Nanobody variants against small ribosomal subunit protein bS20

The target was the bacterial small ribosomal subunit protein bS20.

Target sequence: MANHKSAKKRAKQNLVRRQRNRSVKSTLKTLEKKLRAAKASGDDATMELMRQNQSALQKASQKGIIHKNTASRKISRLSKLVHA

Starting nanobody sequence: EVQLLESGGGLVQPGGSLRLSCAASGFTEGDTVPTWVRQAPGKGPEWVSGIFFRDNFPYYADSVKGRFTISRDNSKNTLYLQMNSLRAEDTAVYYCAKYERSTRRKKLVIYRGQGTLVTVSS

Co-folded model of the target and the binder:
């Protein structure tokens, strides 16, 4: 069904997409770690880090990198942590 | 000086609706996170909802998600909380609040208004 050129094109596109998704997911993990550390120390950057986490989760969801339900649950959990 | 003034509280039956308003001076879109906090009789404060002005992204406590909607009107510098499907456990004084950075102390500071009473009872 797919010829050689079509299969090669799909394989390249899948590789680029997987690498982008890994990079975004790594960034999300880093942002969450920074937020948890800032909250634990009462750092004045806590709410800016919360905004950055929410923004990155929204953007990842809009790009289909994470499911919207996953983003919503993470935002809710981080919000509860920050406001505790 | 930051001034926060809540209004719209009252007595409502279970299942009813109310819309709270918060008139504010001194909100800055880059530095503040307007929120609603409530305190039921004999209990500690409970965070309800917030909104990041820069991204206009609302977020909610699990206990109110799906029933409450936070919003803002930048032209009037006003924060709103639309409360639907109210329950007895929503009875509380509701406060409008914002977080602000203290550059001198390197700490978050929370300002809140005087509150508006919401009573949900038959």
């Amino acid at each position: 069904m797919a010829n050689h050129k079509s299969a090669k094109k799909r394989a390249k596109q899948n590789l680029v997409r997987r690498q982008r998704n890994r990079s975004v997911k790594s960034t999300l993990k880093t942002l969450e770690k920074k937020l948890r550390a800032a909250k634990a120390s009462g750092d004045d950057a806590t709410m800016e880090l919360m905004r950055q986490n929410q923004s990155a989760l929204q953007k990842a969801s809009q790009k289909g990198i994470i499911h919207k339900n996953t983003a919503s649950r993470k935002i809710s959990r981080l919000s509860k942590l920050v406001h505790a | 000086e930051v001034q926060l003034l809540e209004s719209g509280g009252g007595l409502v039956q279970p299942g009813g609706s109310l819309r709270l308003s918060c008139a504010a001076s001194g909100f800055t879109e880059g530095d503040t996170v307007p929120t609603w906090v409530r305190q039921a009789p004999g209990k500690g404060p409970e965070w309800v909802s917030g909104i990041f002005f820069r991204d206009n992204f609302p977020y909610y406590a699990d206990s109110v998600k799906g029933r409450f909607t936070i919003s803002r009107d930048n032209s009037k510098n006003t924060l709103y909380l639309q409360m639907n499907s109210l329950r007895a456990e929503d009875t509380a004084v509701y406060y409008c609040a914002k977080y602000e950075r203290s550059t001198r102390r390197k700490k978050l500071v929370i300002y809140r208004g005087q509150g508006t009473l919401v009573t949900v009872s038959s």

All structures and effects on binding described here were predicted by computation, so they are plausible estimates and not measurements.

1. The first mutant changed binder phenylalanine 57 to histidine in CDR2 (numbering runs sequentially along each chain). The calculation disfavored it relative to the reference, the best design so far, which was then the starting nanobody. Histidine offered a smaller, more polar ring, but neither design had a reliable placement on the target, so no contact could explain the result.

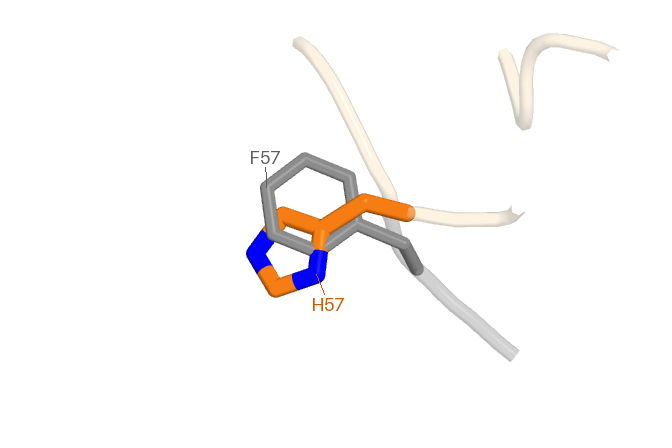
Phenylalanine 57 to histidine, with the old binder laid onto the new pose: old side chain gray, new one orange, and target residues blue when near enough to draw, as none is here. These views use one predicted model apiece and draw its polar contacts as dashes; the text goes by what most predictions agree on, which may be fewer bonds.

2. Changing binder arginine 54 to glutamate, also in CDR2, was computed to be unfavorable. This reversed the charge and shortened the side chain. The binding geometry was uncertain before and after, so the loss could not be assigned to any particular charge pair.

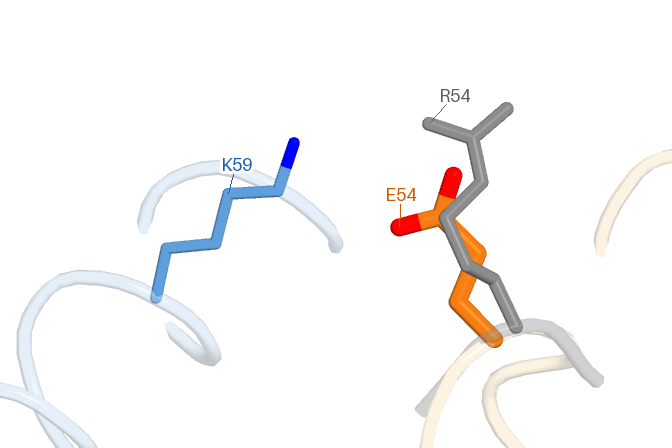
Arginine 54 to glutamate, overlaid in the mutant's pose, with target Lys59.

3. In the binder's CDR3, serine 102 to alanine was disfavored by the calculation. The change removed only a hydroxyl group. Whether that group had served the loop or the target could not be told from two uncertain complexes.

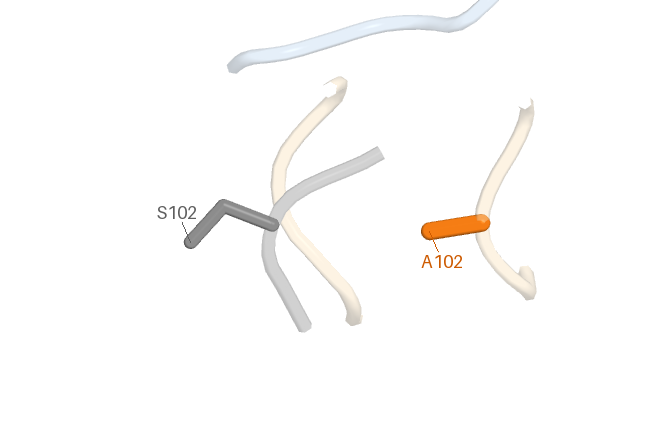
Serine 102 to alanine, overlaid in the mutant's pose, with no target residue in range.

4. This mutant combined proline 58 to threonine in CDR2 with lysine 106 to arginine in CDR3, and the pair was computed to be unfavorable. One change freed the binder's backbone from the proline ring, while the other kept a positive charge on a broader group. No dependable pose emerged, and their effects could not be separated.

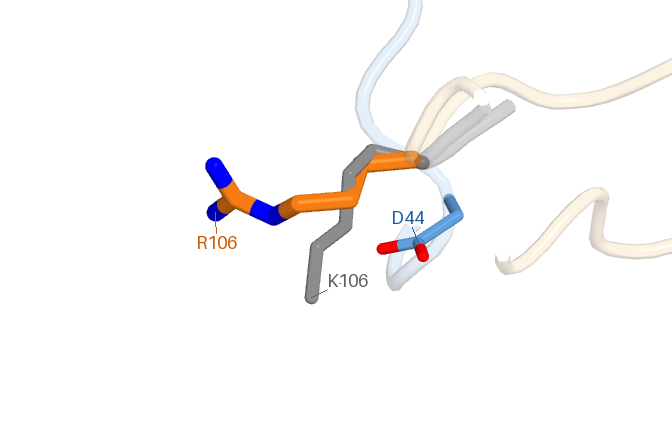
Lysine 106 to arginine, with target Asp44.

5. Binder phenylalanine 52 to tyrosine, in CDR2, was disfavored by the calculation. The ring was retained and gained a hydroxyl. Burying such a group without a hydrogen-bond partner is generally costly, although the modelled complex was too uncertain to show whether that happened here.

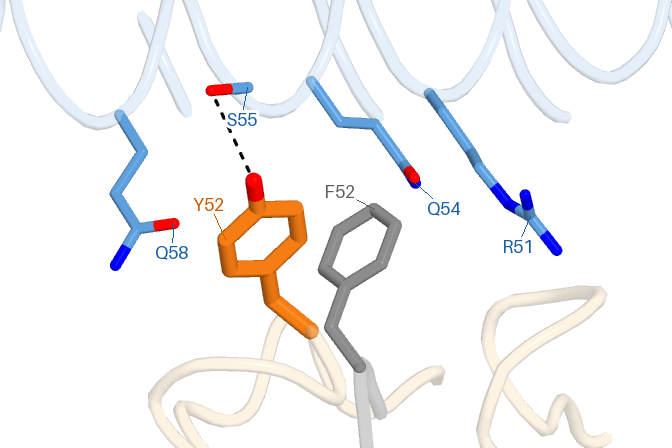
Phenylalanine 52 to tyrosine, overlaid in the mutant's pose, with target Arg51, Gln54, Ser55 and Gln58.

6. Arginine 54 to lysine in CDR2 was paired with lysine 107 to asparagine in CDR3, and the calculation disfavored the combination. The binder kept its positive charge at position 54 and lost one at 107. With no trustworthy contacts to compare, neither change could be singled out.

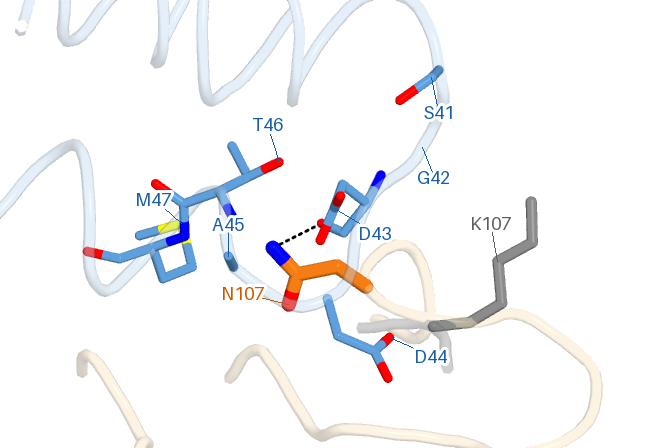
Lysine 107 to asparagine, with the target stretch from Ser41 to Met47.

7. Arginine 54 to lysine came up again, now with arginine 101 to glutamine in CDR3, and this mutant was computed to be unfavorable. Both binder positions lost a guanidinium group, which is well suited to pairing with carboxylates. Mutants 2, 6 and 7 together hinted that Arg54 was useful, but the lysine was never tested alone and none had a well-defined pose.

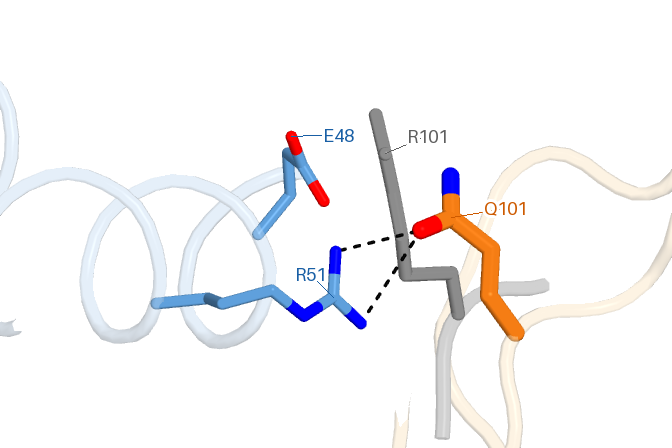
Arginine 101 to glutamine, overlaid in the mutant's pose, with target Glu48 and Arg51.

8. Near the start of CDR3, binder tyrosine 99 to arginine was disfavored by the calculation. A flat aromatic side chain gave way to a flexible, charged one. Lost packing surface was a possible cause, though the placement on the target remained unresolved.

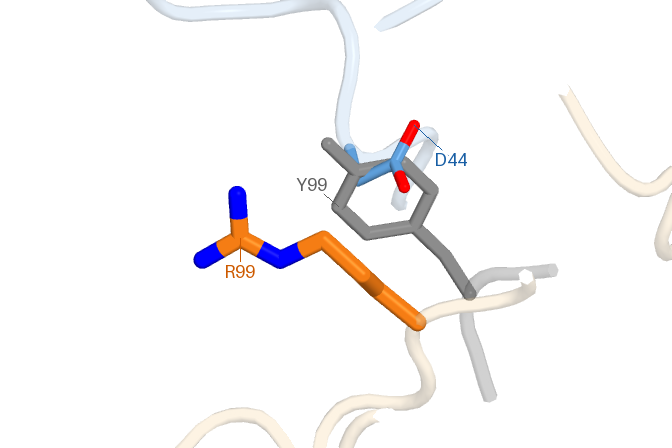
Tyrosine 99 to arginine, overlaid in the mutant's pose, with target Asp44.

9. Changing binder phenylalanine 57 to glycine was computed to be unfavorable. Glycine removed the side chain and would be expected to loosen CDR2. Taken with the histidine mutant, this suggested a preference for a large nonpolar group, without firm contacts to confirm it.

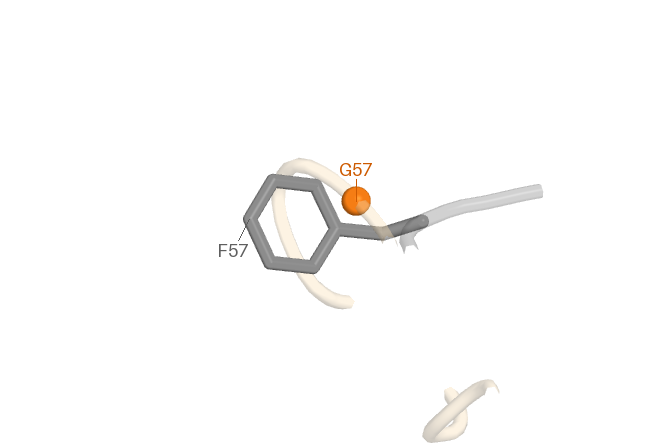
Phenylalanine 57 to glycine, overlaid in the mutant's pose, with no target residue in range.

10. Two CDR2 changes, phenylalanine 52 to threonine and aspartate 55 to phenylalanine, were together disfavored by the calculation. In effect, they moved an aromatic ring along the binder loop and removed a negative charge. Either could have been responsible, and the uncertain structures did not distinguish them.

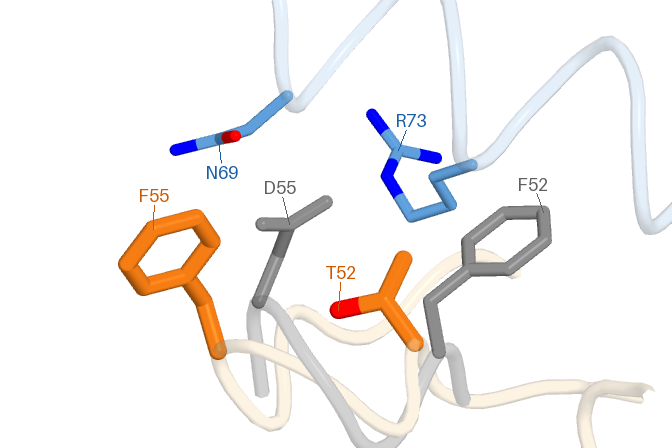
Phenylalanine 52 to threonine and aspartate 55 to phenylalanine, overlaid in the mutant's pose, with target Asn69 and Arg73.

11. Binder arginine 101 to leucine was computed to be unfavorable. Leucine kept some bulk in CDR3 but had no side-chain capacity for salt bridges or hydrogen bonds. Mutant 7 had also removed this charge, so a role for it was a reasonable inference, though no settled pose identified a partner.

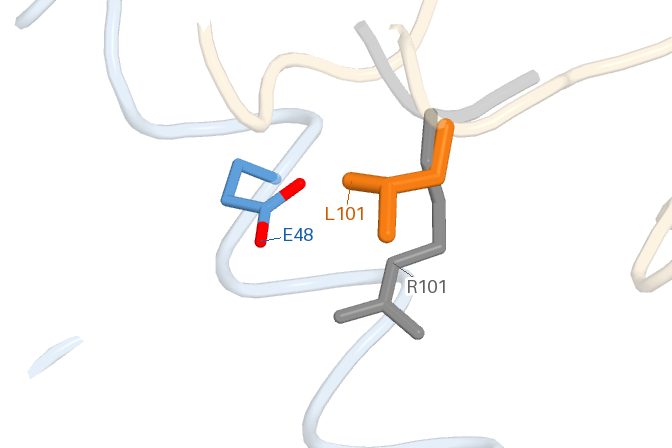
Arginine 101 to leucine, overlaid in the mutant's pose, with target Glu48.

12. The next change was binder tyrosine 99 to valine, which the calculation disfavored. Neither a long charged residue nor a small hydrophobic one had stood in for tyrosine, suggesting that its ring or hydroxyl mattered. The pose was again unreliable, and the starting nanobody remained the reference.

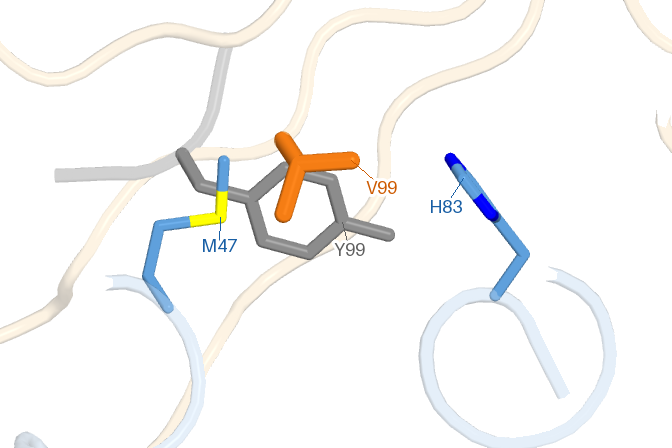
Tyrosine 99 to valine, with target Met47 and His83.

13. Threonine 103 to arginine and lysine 106 to arginine, both in CDR3, were together favored by the calculation, and this mutant became the reference. The nanobody now took up a credible pose, in which binder Arg106 formed a backbone-to-backbone hydrogen bond with Asp44 in a target loop. Binder Arg103 had no consistent target partner. Extra positive charge may have suited the acidic patch around target Asp43 and Asp44, but a backbone bond does not itself require arginine. The change at 106 had also been part of the disfavored mutant 4, so the gain could be credited only to the pair.

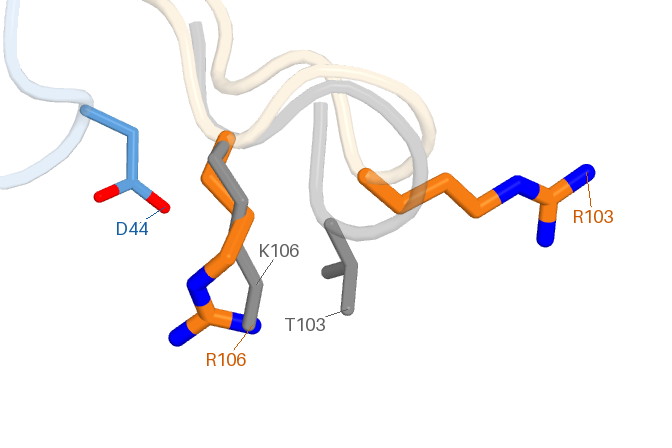
Threonine 103 to arginine and lysine 106 to arginine, with target Asp44.

14. On the new reference, binder phenylalanine 57 to methionine was computed to be strongly unfavorable and was not kept. Phe57 had only grazed Gln54 and Gln58 on a target helix, yet with methionine the nanobody no longer had a reliable placement. Such light contacts did not readily explain so large a loss. Considered alongside histidine and glycine, the result suggested a need for a rigid, nonpolar ring, which a flexible hydrophobic chain could not meet.

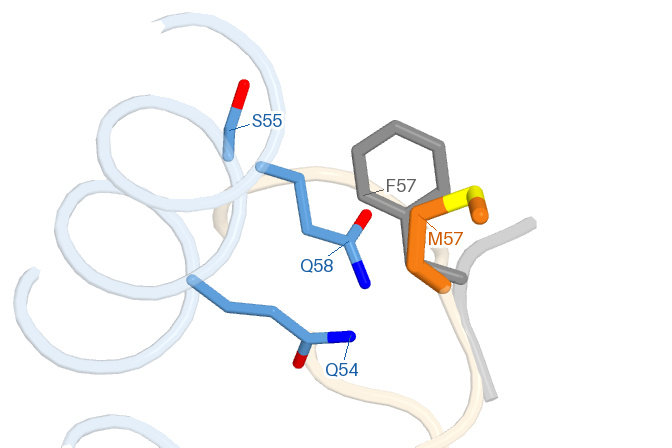
Phenylalanine 57 to methionine, overlaid in the reference pose, with target Gln54, Ser55 and Gln58.

15. In CDR1, binder proline 34 to methionine was strongly favored by the calculation and was carried forward. Neither residue made persistent contact with the target, and a hydrogen bond from binder Trp47 to target His83 disappeared, so the contacts did not account for the gain. This position usually points into the core of a nanobody. Methionine may have filled that space and restored a backbone amide hydrogen, supporting the neighboring Val33 and Thr35.

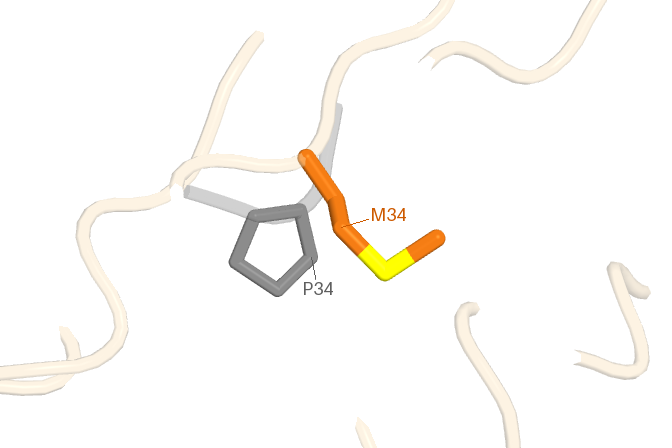
Proline 34 to methionine, with no target residue in range.

16. Binder proline 58 to threonine, this time alone, was computed to be favorable and joined the reference. Position 58 had no stable target contact before or after, but the interface changed elsewhere. Binder Trp47 now rested against target Lys80, binder Phe52 against target Met47, and binder Phe57 against target Arg51. A close approach between the positive charges of binder Arg54 and target Arg51 was also relieved. Removing the proline plausibly let CDR2 settle more closely against the target. The same change had been part of mutant 4, showing that a disfavored pair could contain a change that helped in another setting.

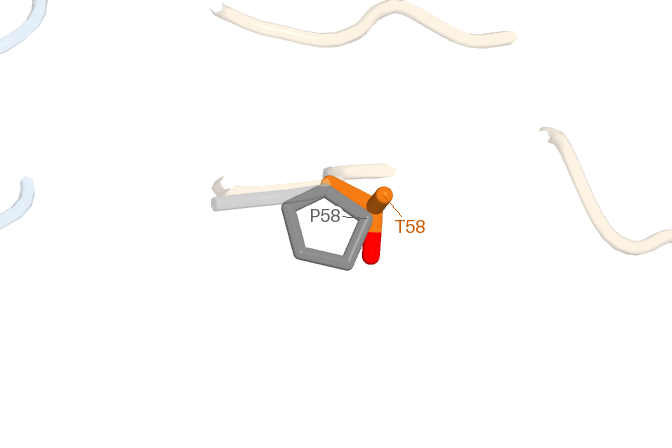
Proline 58 to threonine, with no target residue in range.

17. Changing binder threonine 35 to serine in CDR1 was strongly disfavored by the calculation. Thr35 had packed against target His83, whereas serine only brushed target Asp43 in a shifted pose. Binder Trp47 lost its packing with target Lys80, and binder Phe52 lost its packing with target Met47 and Gln54. Threonine's extra methyl group apparently helped hold the interface in register, either through direct contact or by steadying the binder's backbone.

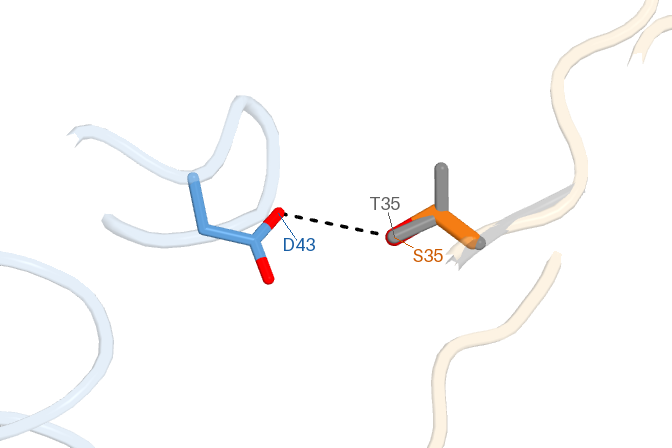
Threonine 35 to serine, overlaid in the mutant's pose, with target Asp43.

18. A mutant combining phenylalanine 57 to histidine with lysine 107 to threonine was computed to be strongly unfavorable. In the reference, binder Phe57 lay against target Arg51, Gln54 and Gln58, while binder Lys107 in CDR3 skimmed the target loop from Gly42 to Asp44. The mutant could not be placed with confidence. The earlier single changes at 57 made histidine the likelier cause, although removing a positive charge beside the acidic loop may have contributed.

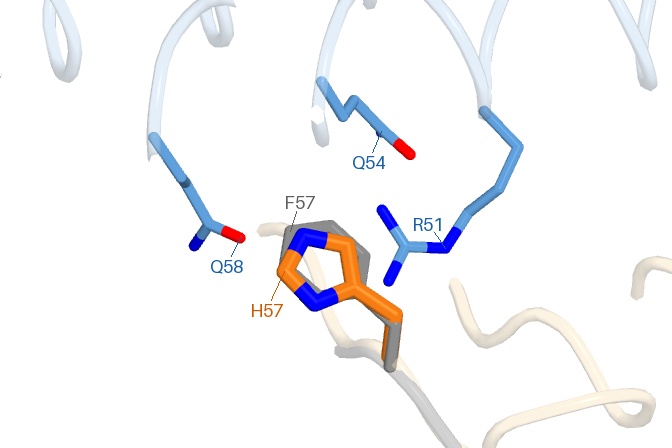
Phenylalanine 57 to histidine, overlaid in the reference pose, with target Arg51, Gln54 and Gln58.

19. Binder arginine 103 to tyrosine was computed to be roughly neutral, and the reference kept its arginine. Both side chains made only glancing contact with target Asp44. This CDR3 position seemed to lie at the rim of the interface, where a positive charge was not essential in this background.

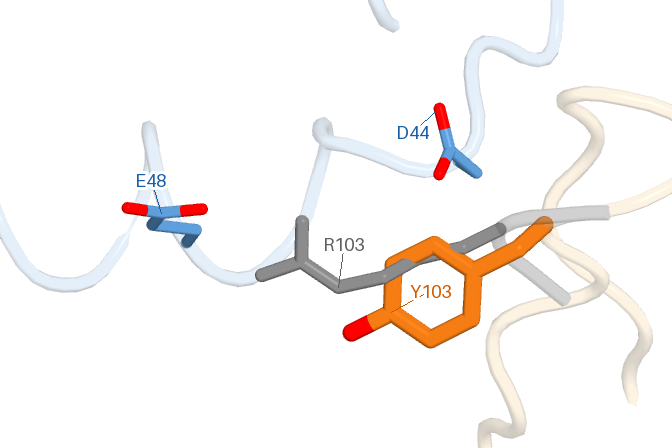
Arginine 103 to tyrosine, with target Asp44 and Glu48.

The best design overall was mutant 16, which carried proline 34 to methionine, proline 58 to threonine, threonine 103 to arginine and lysine 106 to arginine. The calculation strongly favored it over the starting nanobody, and its interface was predicted with confidence.

Final nanobody sequence: EVQLLESGGGLVQPGGSLRLSCAASGFTEGDTVMTWVRQAPGKGPEWVSGIFFRDNFTYYADSVKGRFTISRDNSKNTLYLQMNSLRAEDTAVYYCAKYERSRRRRKLVIYRGQGTLVTVSS

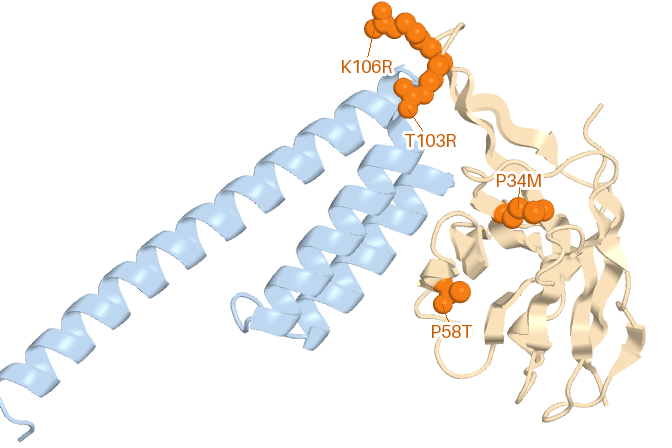
The whole final complex, with the target pale blue, the binder pale orange and the side chains that differ from the start as orange spheres.

The predictions favored a binder that covered the target's helices with aromatic side chains. Binder Phe52 lay against target Met47, Met50, Arg51 and Gln54, and binder Phe57 extended that surface across target Arg51, Gln54 and Gln58. Target His83 was surrounded by binder Thr35, framework Trp47, Tyr59 and Tyr99, with both tyrosines hydrogen-bonding to it. Target Met47 drew further nonpolar contact from binder Val33, Tyr99 and Leu108.

Around this center, the favored design matched the target's charges and polar groups. Binder Asp55 formed a salt bridge with target Arg51, and binder Arg101 did so with target Asp44 and Glu48. The backbones of binder Arg106 and Leu108 bonded to those of target Asp44 and Gly42, respectively, while framework Asp62 and Lys65 hydrogen-bonded to target Ser76 and Ser72. Among these contact positions, single changes supported threonine at 35, phenylalanine at 52 and 57, tyrosine at 99 and arginine at 101, although those at 52, 99 and 101 were tested only while the pose was uncertain. The case for the rest came mainly from the modelled structure.

Behind the contact surface, the predictions favored methionine at binder position 34 and threonine at 58 over proline, and at the rim they accepted either arginine or tyrosine at 103. They weighed against replacing the binder's aromatic residues at 52, 57 and 99, trimming Thr35 to serine, removing the charge of Arg101 or reversing that of Arg54.